# Designing a nanobody against a KEOPS complex Pcc1-like subunit

The target is the KEOPS complex Pcc1-like subunit from Methanomassiliicoccales.

Target sequence: MMSLELEVTYPDAASARAVMDALGPDNKGYVASEQRDSTIVFRMEAESAGTMRNTADDLLACLKVAEESVGLATERD

Starting nanobody, numbered sequentially along the chain: QVQLVESGGGLVQPGGSLRLSCAASGFTISDHYMYWVRQAPGKGPEWLSHMSPDGYTIKYTDSVKGRFTISRDNAKNTLYLQMNSLKPDDTAVYYCVAATVDLNEDAYWGQGTQVTVSS

A model of the two together, with the target as the first chain:
């Protein structure tokens, strides 16, 4: 079994909260997440490098969409 | 060149159904994670559902699970959201989003389609 921890730091706690909310609780099937102030910590475990890559890829794509979601009005205006 | 165009929104009564379509051009949706995200007036954006490029991973937020179904038709390069048992709380602008795992690429966003659930 292998594990991965990803930490993503935002400009402030409000930004991190907005991203957490945009991700939604059910988007995190194989991934545990925790907000610590302006940082979100994601933890995942997998039995193979291939499964780990797939899990991480899914998370990163979801993060991209969540981050863009929270900038929706600013970028679109 | 790249474009996502949502359609199928409108006014519907509680308990009703709508099917949203998202037609893609300029890229092939089979290579992308495809998403539905909505934003209600005065609220932050809400992820609803997404589907992996190969279609084997499909996820839903709890509030729509069992009522909404995401699907795609790769031959028509189109993503769908079937929305059943609609509630007033589902009133929002619904966005189609396409993303790859290439971190140097921003996601593609549609213009959104309005769904209004009201008596």
């Amino acid at each position: 079994m292998m594990s991965l921890e990803l930490e993503v730091t935002y400009p402030d706690a409000a930004s991190a909260r907005a991203v957490m909310d945009a991700l939604g609780p059910d988007n995190k099937g194989y991934v545990a997440s925790e907000q610590r102030d302006s940082t979100i910590v994601f933890r995942m475990e997998a039995e193979s490098a291939g499964t780990m890559r797939n899990t991480a890829d899914d998370l990163l794509a979801c993060l991209k969409v969540a981050e863009e979601s929270v900038g929706l009005a600013t970028e679109r205006d | 060149q790249v474009q996502l165009v949502e359609s199928g929104g409108g006014l519907v009564q509680p308990g009703g159904s709508l099917r949203l379509s998202c037609a893609a051009s300029g890229f092939t949706i089979s290579d992308h994670y495809m998403y539905w995200v909505r934003q209600a007036p005065g609220k932050g954006p809400e992820w609803l559902s997404h589907m992996s490029p190969d279609g084997y991973t499909i996820k839903y937020t709890d509030s729509v699970k069992g009522r909404f179904t995401i699907s795609r038709d790769n031959a028509k390069n189109t993503l769908y959201l079937q929305m059943n048992s609609l509630k007033p709380d589902d009133t929002a602008v619904y966005y189609c989003v396409a993303a790859t795992v290439d971190l140097n690429e921003d996601a593609y966003w549609g213009q959104g389609t309005q769904v209004t659930v009201s008596s």

Every structure and every conclusion about binding here comes from computational prediction, with nothing measured.

## Design 1: A107G

Does binding rise after A107G in the binder's CDR3?

Prediction: No, it falls sharply. A107 hydrogen-bonds through its backbone to the target's E68, and with glycine no reliable complex emerges. Glycine has the same backbone atoms, so the cost may lie in a floppier loop or the missing methyl group. We keep the starting design.

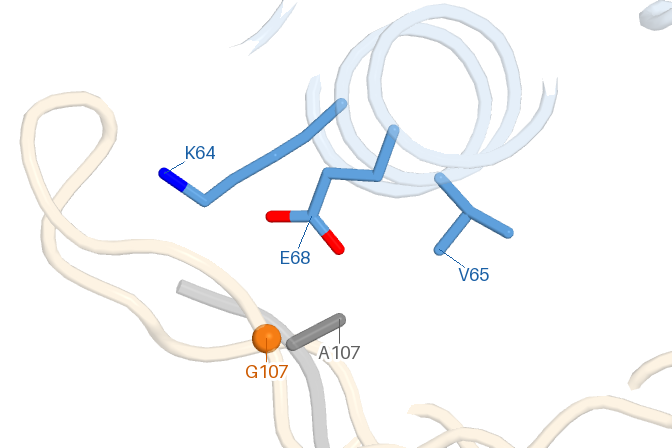
A107G near target K64, V65 and E68, with the old side chain gray, the new one orange and target residues blue. These views use one predicted model apiece and draw its polar contacts as dashes; the description keeps to bonds found in a majority of the models.

## Design 2: Y35E

With Y35E in CDR1, does the nanobody bind the target better or worse than the best design so far?

Prediction: Worse. The binder's Y35 rests against target A61, C62 and V65 and hydrogen-bonds to the backbone of A61 and C62. Glutamate retains only the V65 contact, and the binder's H50 loses its bond to target D58, though some new contacts form elsewhere. A charge probably suits this largely nonpolar helical patch poorly.

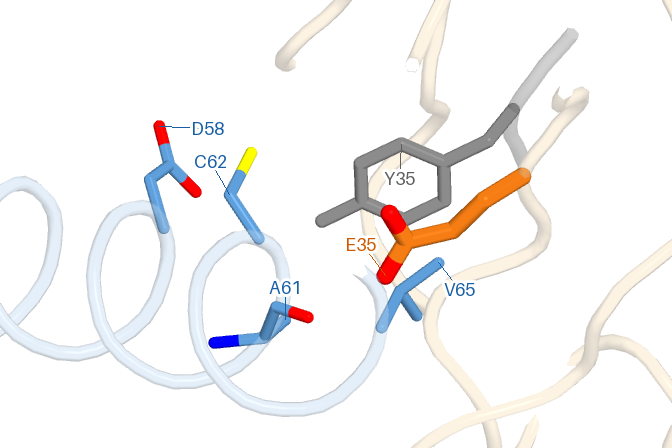
Y35E with target D58, A61, C62 and V65.

## Design 3: Y35D

After Y35D, how well does this nanobody bind?

Prediction: Probably less well than before. Aspartate also reaches only target V65, and the backbone bond from the binder's T100 to target K64 disappears. This shorter acid seems no better able to replace the ring.

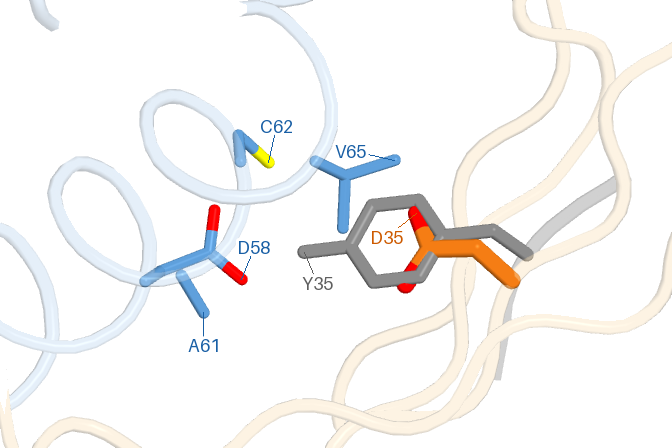
Y35D beside target D58, A61, C62 and V65.

## Design 4: V97L

Should V97L, at the base of CDR3, count as a gain-of-binding variant?

Prediction: No, it loses a great deal of binding. The binder's V97 touches target V65, whereas the leucine variant has no dependable docked structure. Both side chains are hydrophobic, which suggests that leucine is too long for the space.

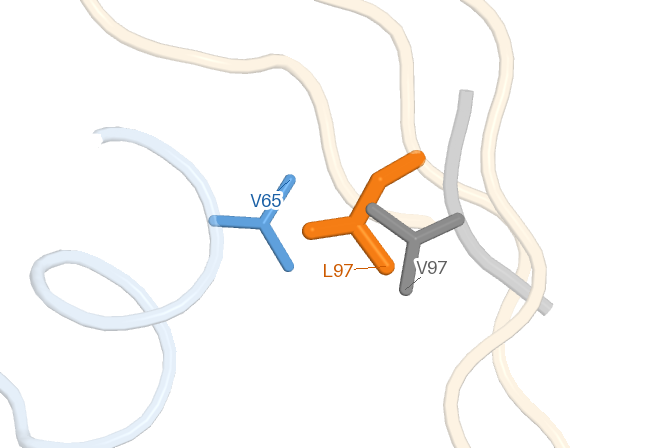
V97L and target V65.

## Design 5: Y33D

Would you keep the CDR1 substitution Y33D or drop it?

Prediction: Drop it; binding suffers badly. The binder's Y33 lies against target D58 and A61, and with aspartate the placement becomes uncertain. The substitution removes a broad ring and puts negative charge near target D57 and D58, either of which could hurt.

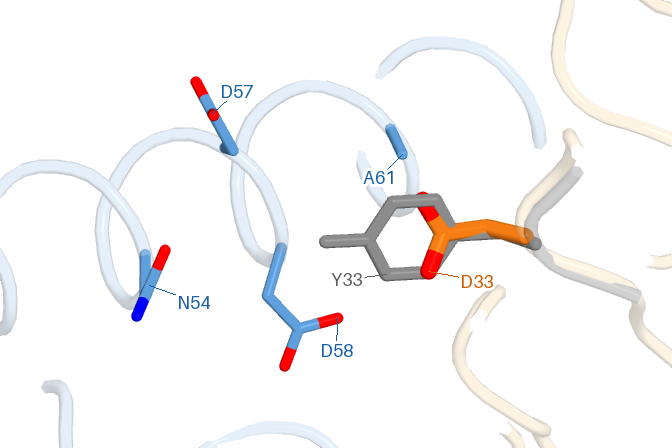
Y33D laid onto the earlier pose, with target N54, D57, D58 and A61.

## Design 6: K59I

Does K59I, in CDR2, raise binding?

Prediction: No, it lowers it steeply. The binder's K59 forms a salt bridge with target D58. Isoleucine cannot pair with that acid, a likely reason why no convincing complex appears.

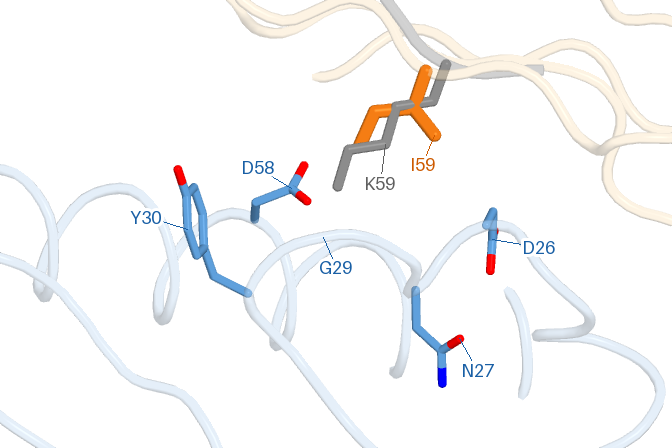
K59I with target D26, N27, G29, Y30 and D58.

## Design 7: Y33G

Is binding better or worse with Y33G?

Prediction: Much worse. Glycine leaves no side chain to cover target D58 and A61, and the nanobody finds no clear position. Since this substitution adds no charge, losing the tyrosine seems damaging in itself.

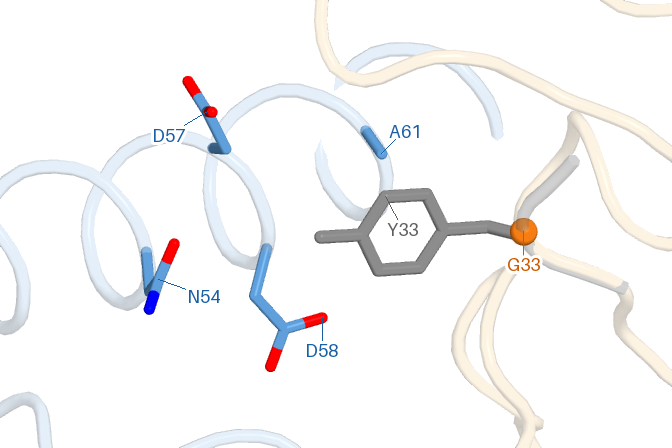
Y33G superimposed on the earlier pose, near target N54, D57, D58 and A61.

## Design 8: H50Y

How well does the nanobody bind with H50Y in CDR2?

Prediction: Probably far less well. The binder's H50 hydrogen-bonds to target N27 and D58, linking a loop and a helix. The tyrosine variant cannot be placed reliably, perhaps because its longer side chain overshoots those partners.

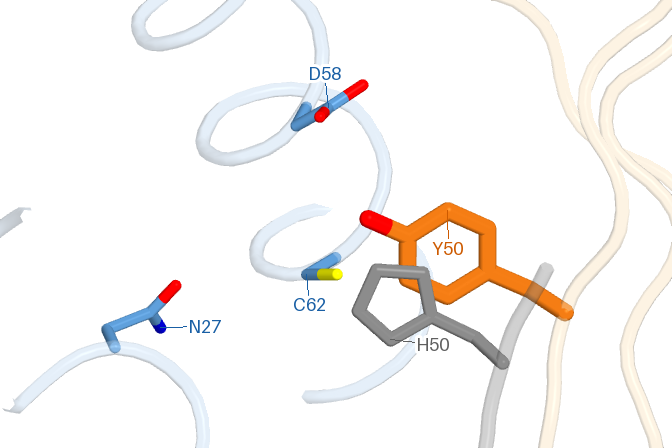
H50Y among target N27, D58 and C62.

## Design 9: Y35R

Is Y35R a gain-of-binding variant?

Prediction: No, it brings a large loss. Arginine replaces the ring that covers target A61, C62 and V65, and no trustworthy pose remains. The patch appears to disfavor positive as well as negative charge.

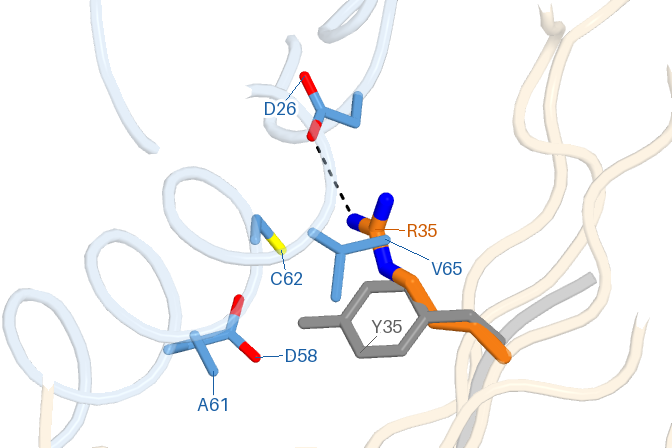
Y35R with target D26, D58, A61, C62 and V65.

## Design 10: D102Y

Would you keep or drop D102Y in CDR3?

Prediction: Drop it; binding falls a long way. The binder's D102 bonds to target K64 through its backbone, which tyrosine could also do, yet the complex becomes uncertain. The contacts don't explain this, though aspartate may help shape the loop.

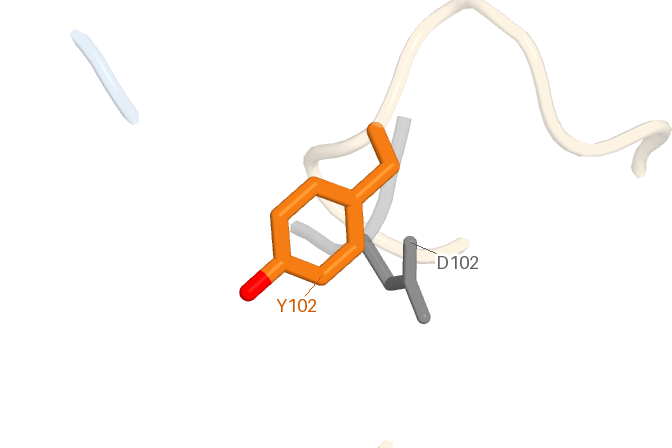
D102Y, with no target residue close enough to draw.

## Design 11: Y33H

Does binding go up after Y33H?

Prediction: No, it goes down sharply. Histidine offers a ring where tyrosine meets target D58 and A61, but gives no reliable pose. Its smaller, more polar ring may cover that surface inadequately.

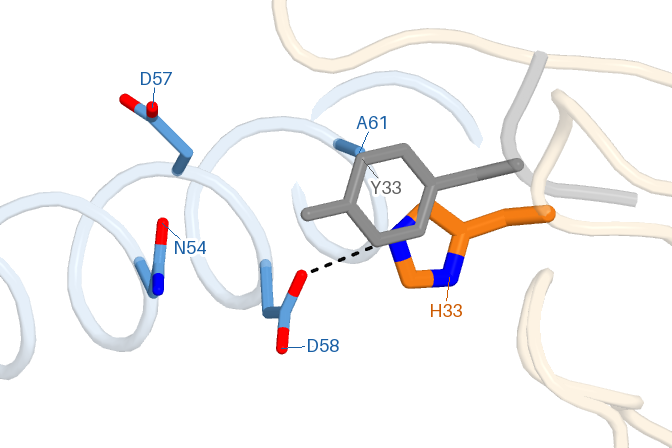
Y33H placed on the earlier pose, with target N54, D57, D58 and A61.

## Design 12: Y35H

Does Y35H leave the nanobody holding the target better or worse than the best design so far, which is still the starting one?

Prediction: Worse. Histidine keeps the packing on target A61, C62 and V65 but lacks tyrosine's hydrogen bonds. The binder's D62 and T100 also lose their backbone bonds to target D26 and K64, respectively. A polar ring apparently reaches the patch without suiting it.

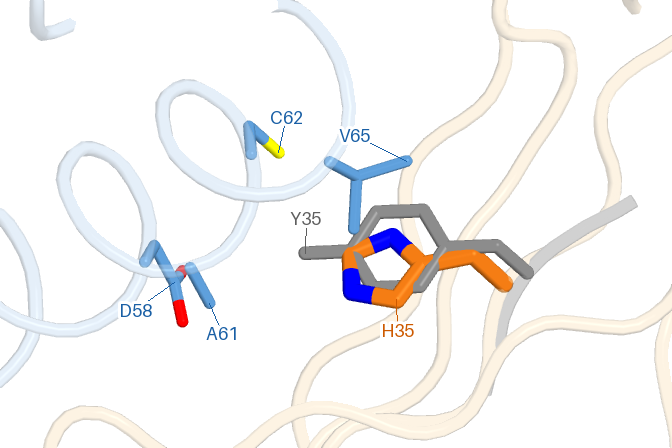
Y35H next to target D58, A61, C62 and V65.

## Design 13: Y35F

After Y35F, how well does the nanobody bind?

Prediction: Probably better than before. Phenylalanine also gives up the hydrogen bonds while covering target A61, C62 and V65, but its ring is nonpolar. That suggests hydrophobic packing matters more here than the hydroxyl. Elsewhere, the binder's T61 gains a hydrogen bond to target D26, and its L103 leaves target L60. We carry Y35F forward.

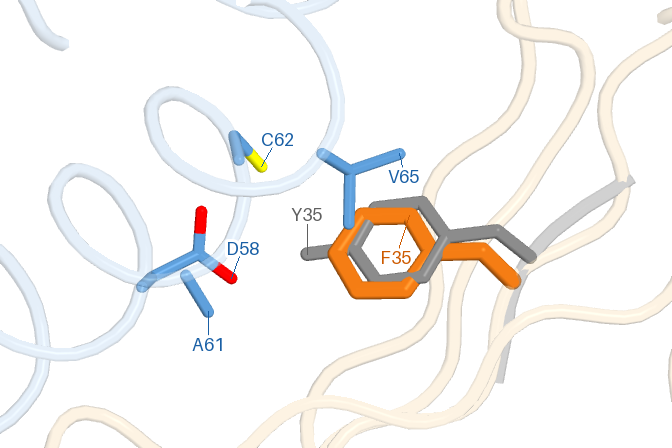
Y35F with target D58, A61, C62 and V65.

## Design 14: T100N

Should T100N, in CDR3, be considered a gain-of-binding variant?

Prediction: Yes, it gains binding. The binder's T100 holds target K64 through its backbone. Asparagine preserves that bond and adds one from its side chain, whose amide oxygen is a natural partner for lysine. This plausibly explains the gain, and T100N joins Y35F in the best design so far.

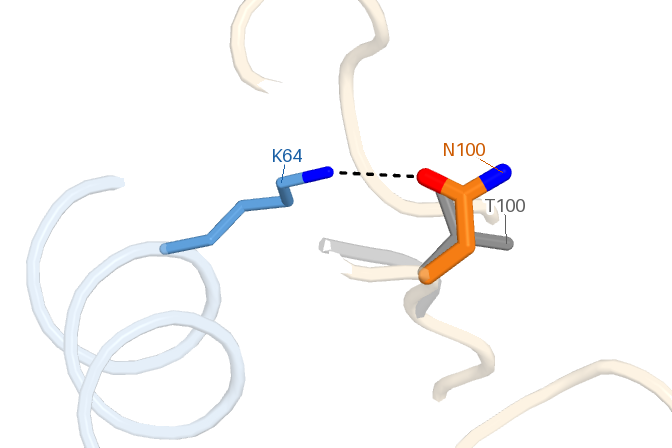
T100N and target K64.

## Design 15: V101R

Would you keep V101R, in CDR3, or drop it?

Prediction: Drop it; binding suffers. The binder's V101 sits against target D57. Arginine could in principle pair with that acid, but it makes no lasting contact with the target. Although the binder's W47 and L103 gain contacts, its Y33 loses packing on target D57 and a bond to the D58 backbone. The long side chain may unsettle the fit.

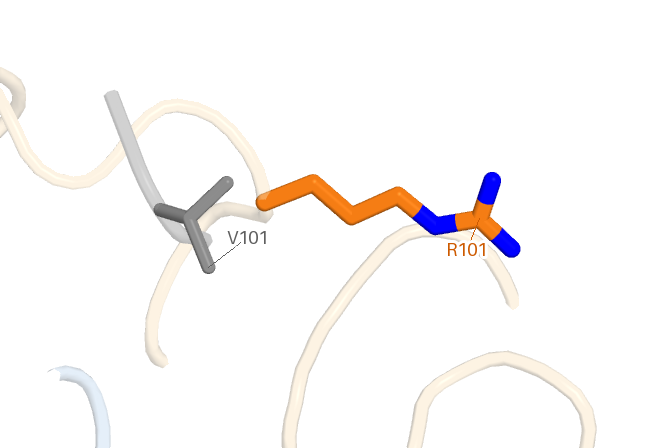
V101R, with the old binder laid onto the new pose and no target residue near enough to draw.

## Design 16: V97P

Does binding rise after V97P?

Prediction: Yes, it rises. Proline keeps valine's contact with target V65, and the binder's framework W47 gains a backbone-to-backbone hydrogen bond with target A22. Unlike leucine, proline is compact, and it may also steady the base of CDR3. The best design so far now carries Y35F, T100N and V97P.

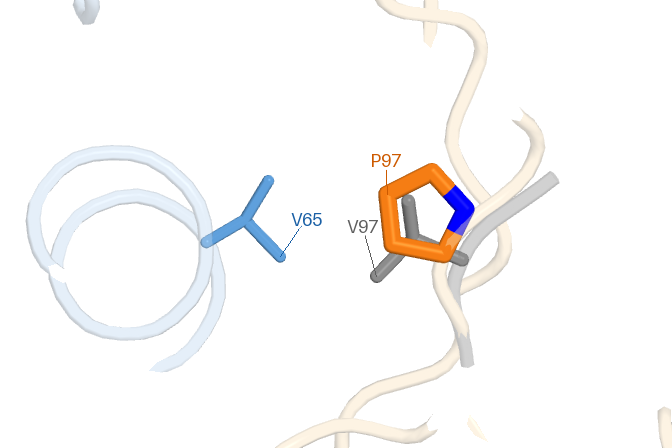
V97P beside target V65.

## Design 17: A107L

Is binding better or worse after A107L?

Prediction: Much worse. By now the binder's A107 touches target K64 as well as bonding to E68. Leucine keeps both and adds packing on V65 and E68, but the binder's Y33 loses its hold on target D57 and D58. The extra bulk may shift the nanobody, so local gains can be costly elsewhere.

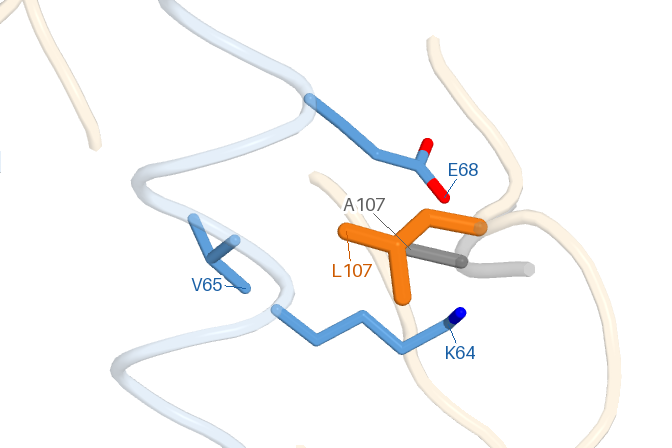
A107L with target K64, V65 and E68.

## Design 18: F35Y

With N100 and P97 in place, how well does the nanobody bind after F35Y?

Prediction: Probably far less well. Tyrosine restores the hydrogen bonds to the backbone of target A61 and C62 and packs on the same residues as phenylalanine. The contacts don't explain so large a loss, though burying a hydroxyl may cost more than its bonds repay. F35 stays.

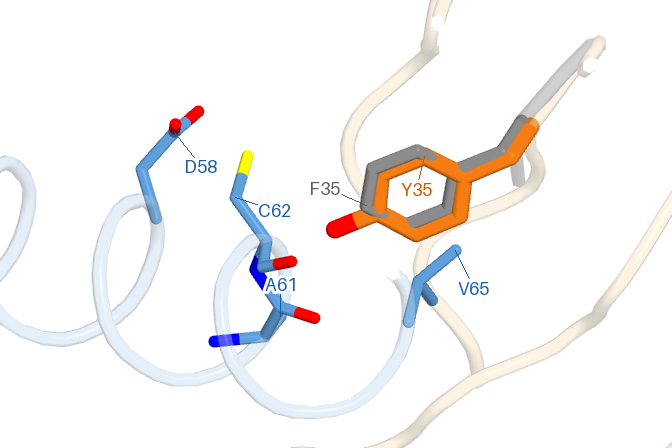
F35Y near target D58, A61, C62 and V65.

## Design 19: V101M

Does V101M count as a gain-of-binding variant?

Prediction: No, it loses binding. Methionine still touches target D57, but the binder's K59 loses a bond to the backbone of target N27, and its A107 no longer packs on target K64. As with arginine, a longer side chain seems to disturb contacts elsewhere, so V101 stays.

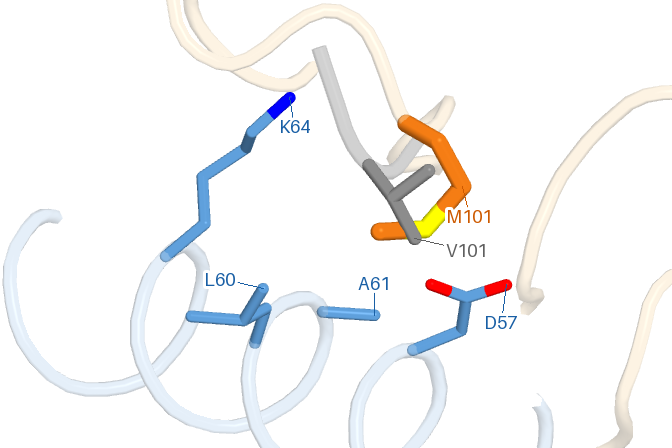
V101M with target D57, L60, A61 and K64.

## The final design

The best overall is design 16, which combines Y35F, V97P and T100N. Its modelled interface is confident, and it is predicted to bind far better than the starting nanobody.

Final sequence: QVQLVESGGGLVQPGGSLRLSCAASGFTISDHYMFWVRQAPGKGPEWLSHMSPDGYTIKYTDSVKGRFTISRDNAKNTLYLQMNSLKPDDTAVYYCPAANVDLNEDAYWGQGTQVTVSS

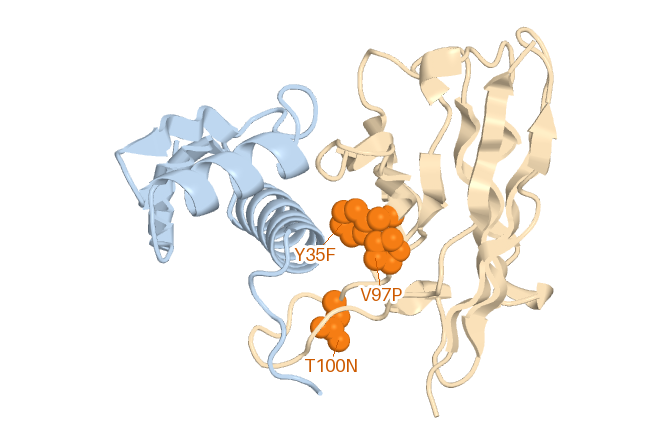
The final complex, with the target pale blue, the binder pale orange and the side chains that differ from the start as orange spheres.

## What this target wants

On the helical patch of target A61, C62 and V65, the predictions favor nonpolar contact: phenylalanine at binder position 35 and compact proline at 97. Around target D57 and D58, they favor the binder's Y33 for its broad ring, H50 for hydrogen bonding, K59 for its salt bridge and V101 for a short packing side chain.

Target K64 is held by the CDR3 backbone at N100, D102 and E105, with asparagine's amide adding to the grip. The predictions favor keeping aspartate at binder position 102, and alanine at 107 beside target K64 and E68. The binder's framework also contributes, though these positions go untested: P45 and W109 meet the target helix around S69, while W47, T61 and D62 meet the loop at target D26.

The predictions disfavor charged or polar side chains at binder position 35, smaller residues at 33, bulkier ones at 50, 97, 101 and 102, loss of the lysine at 59, and either glycine or leucine at 107. Throughout, they favor a side chain that fits its site over one that simply makes more contacts.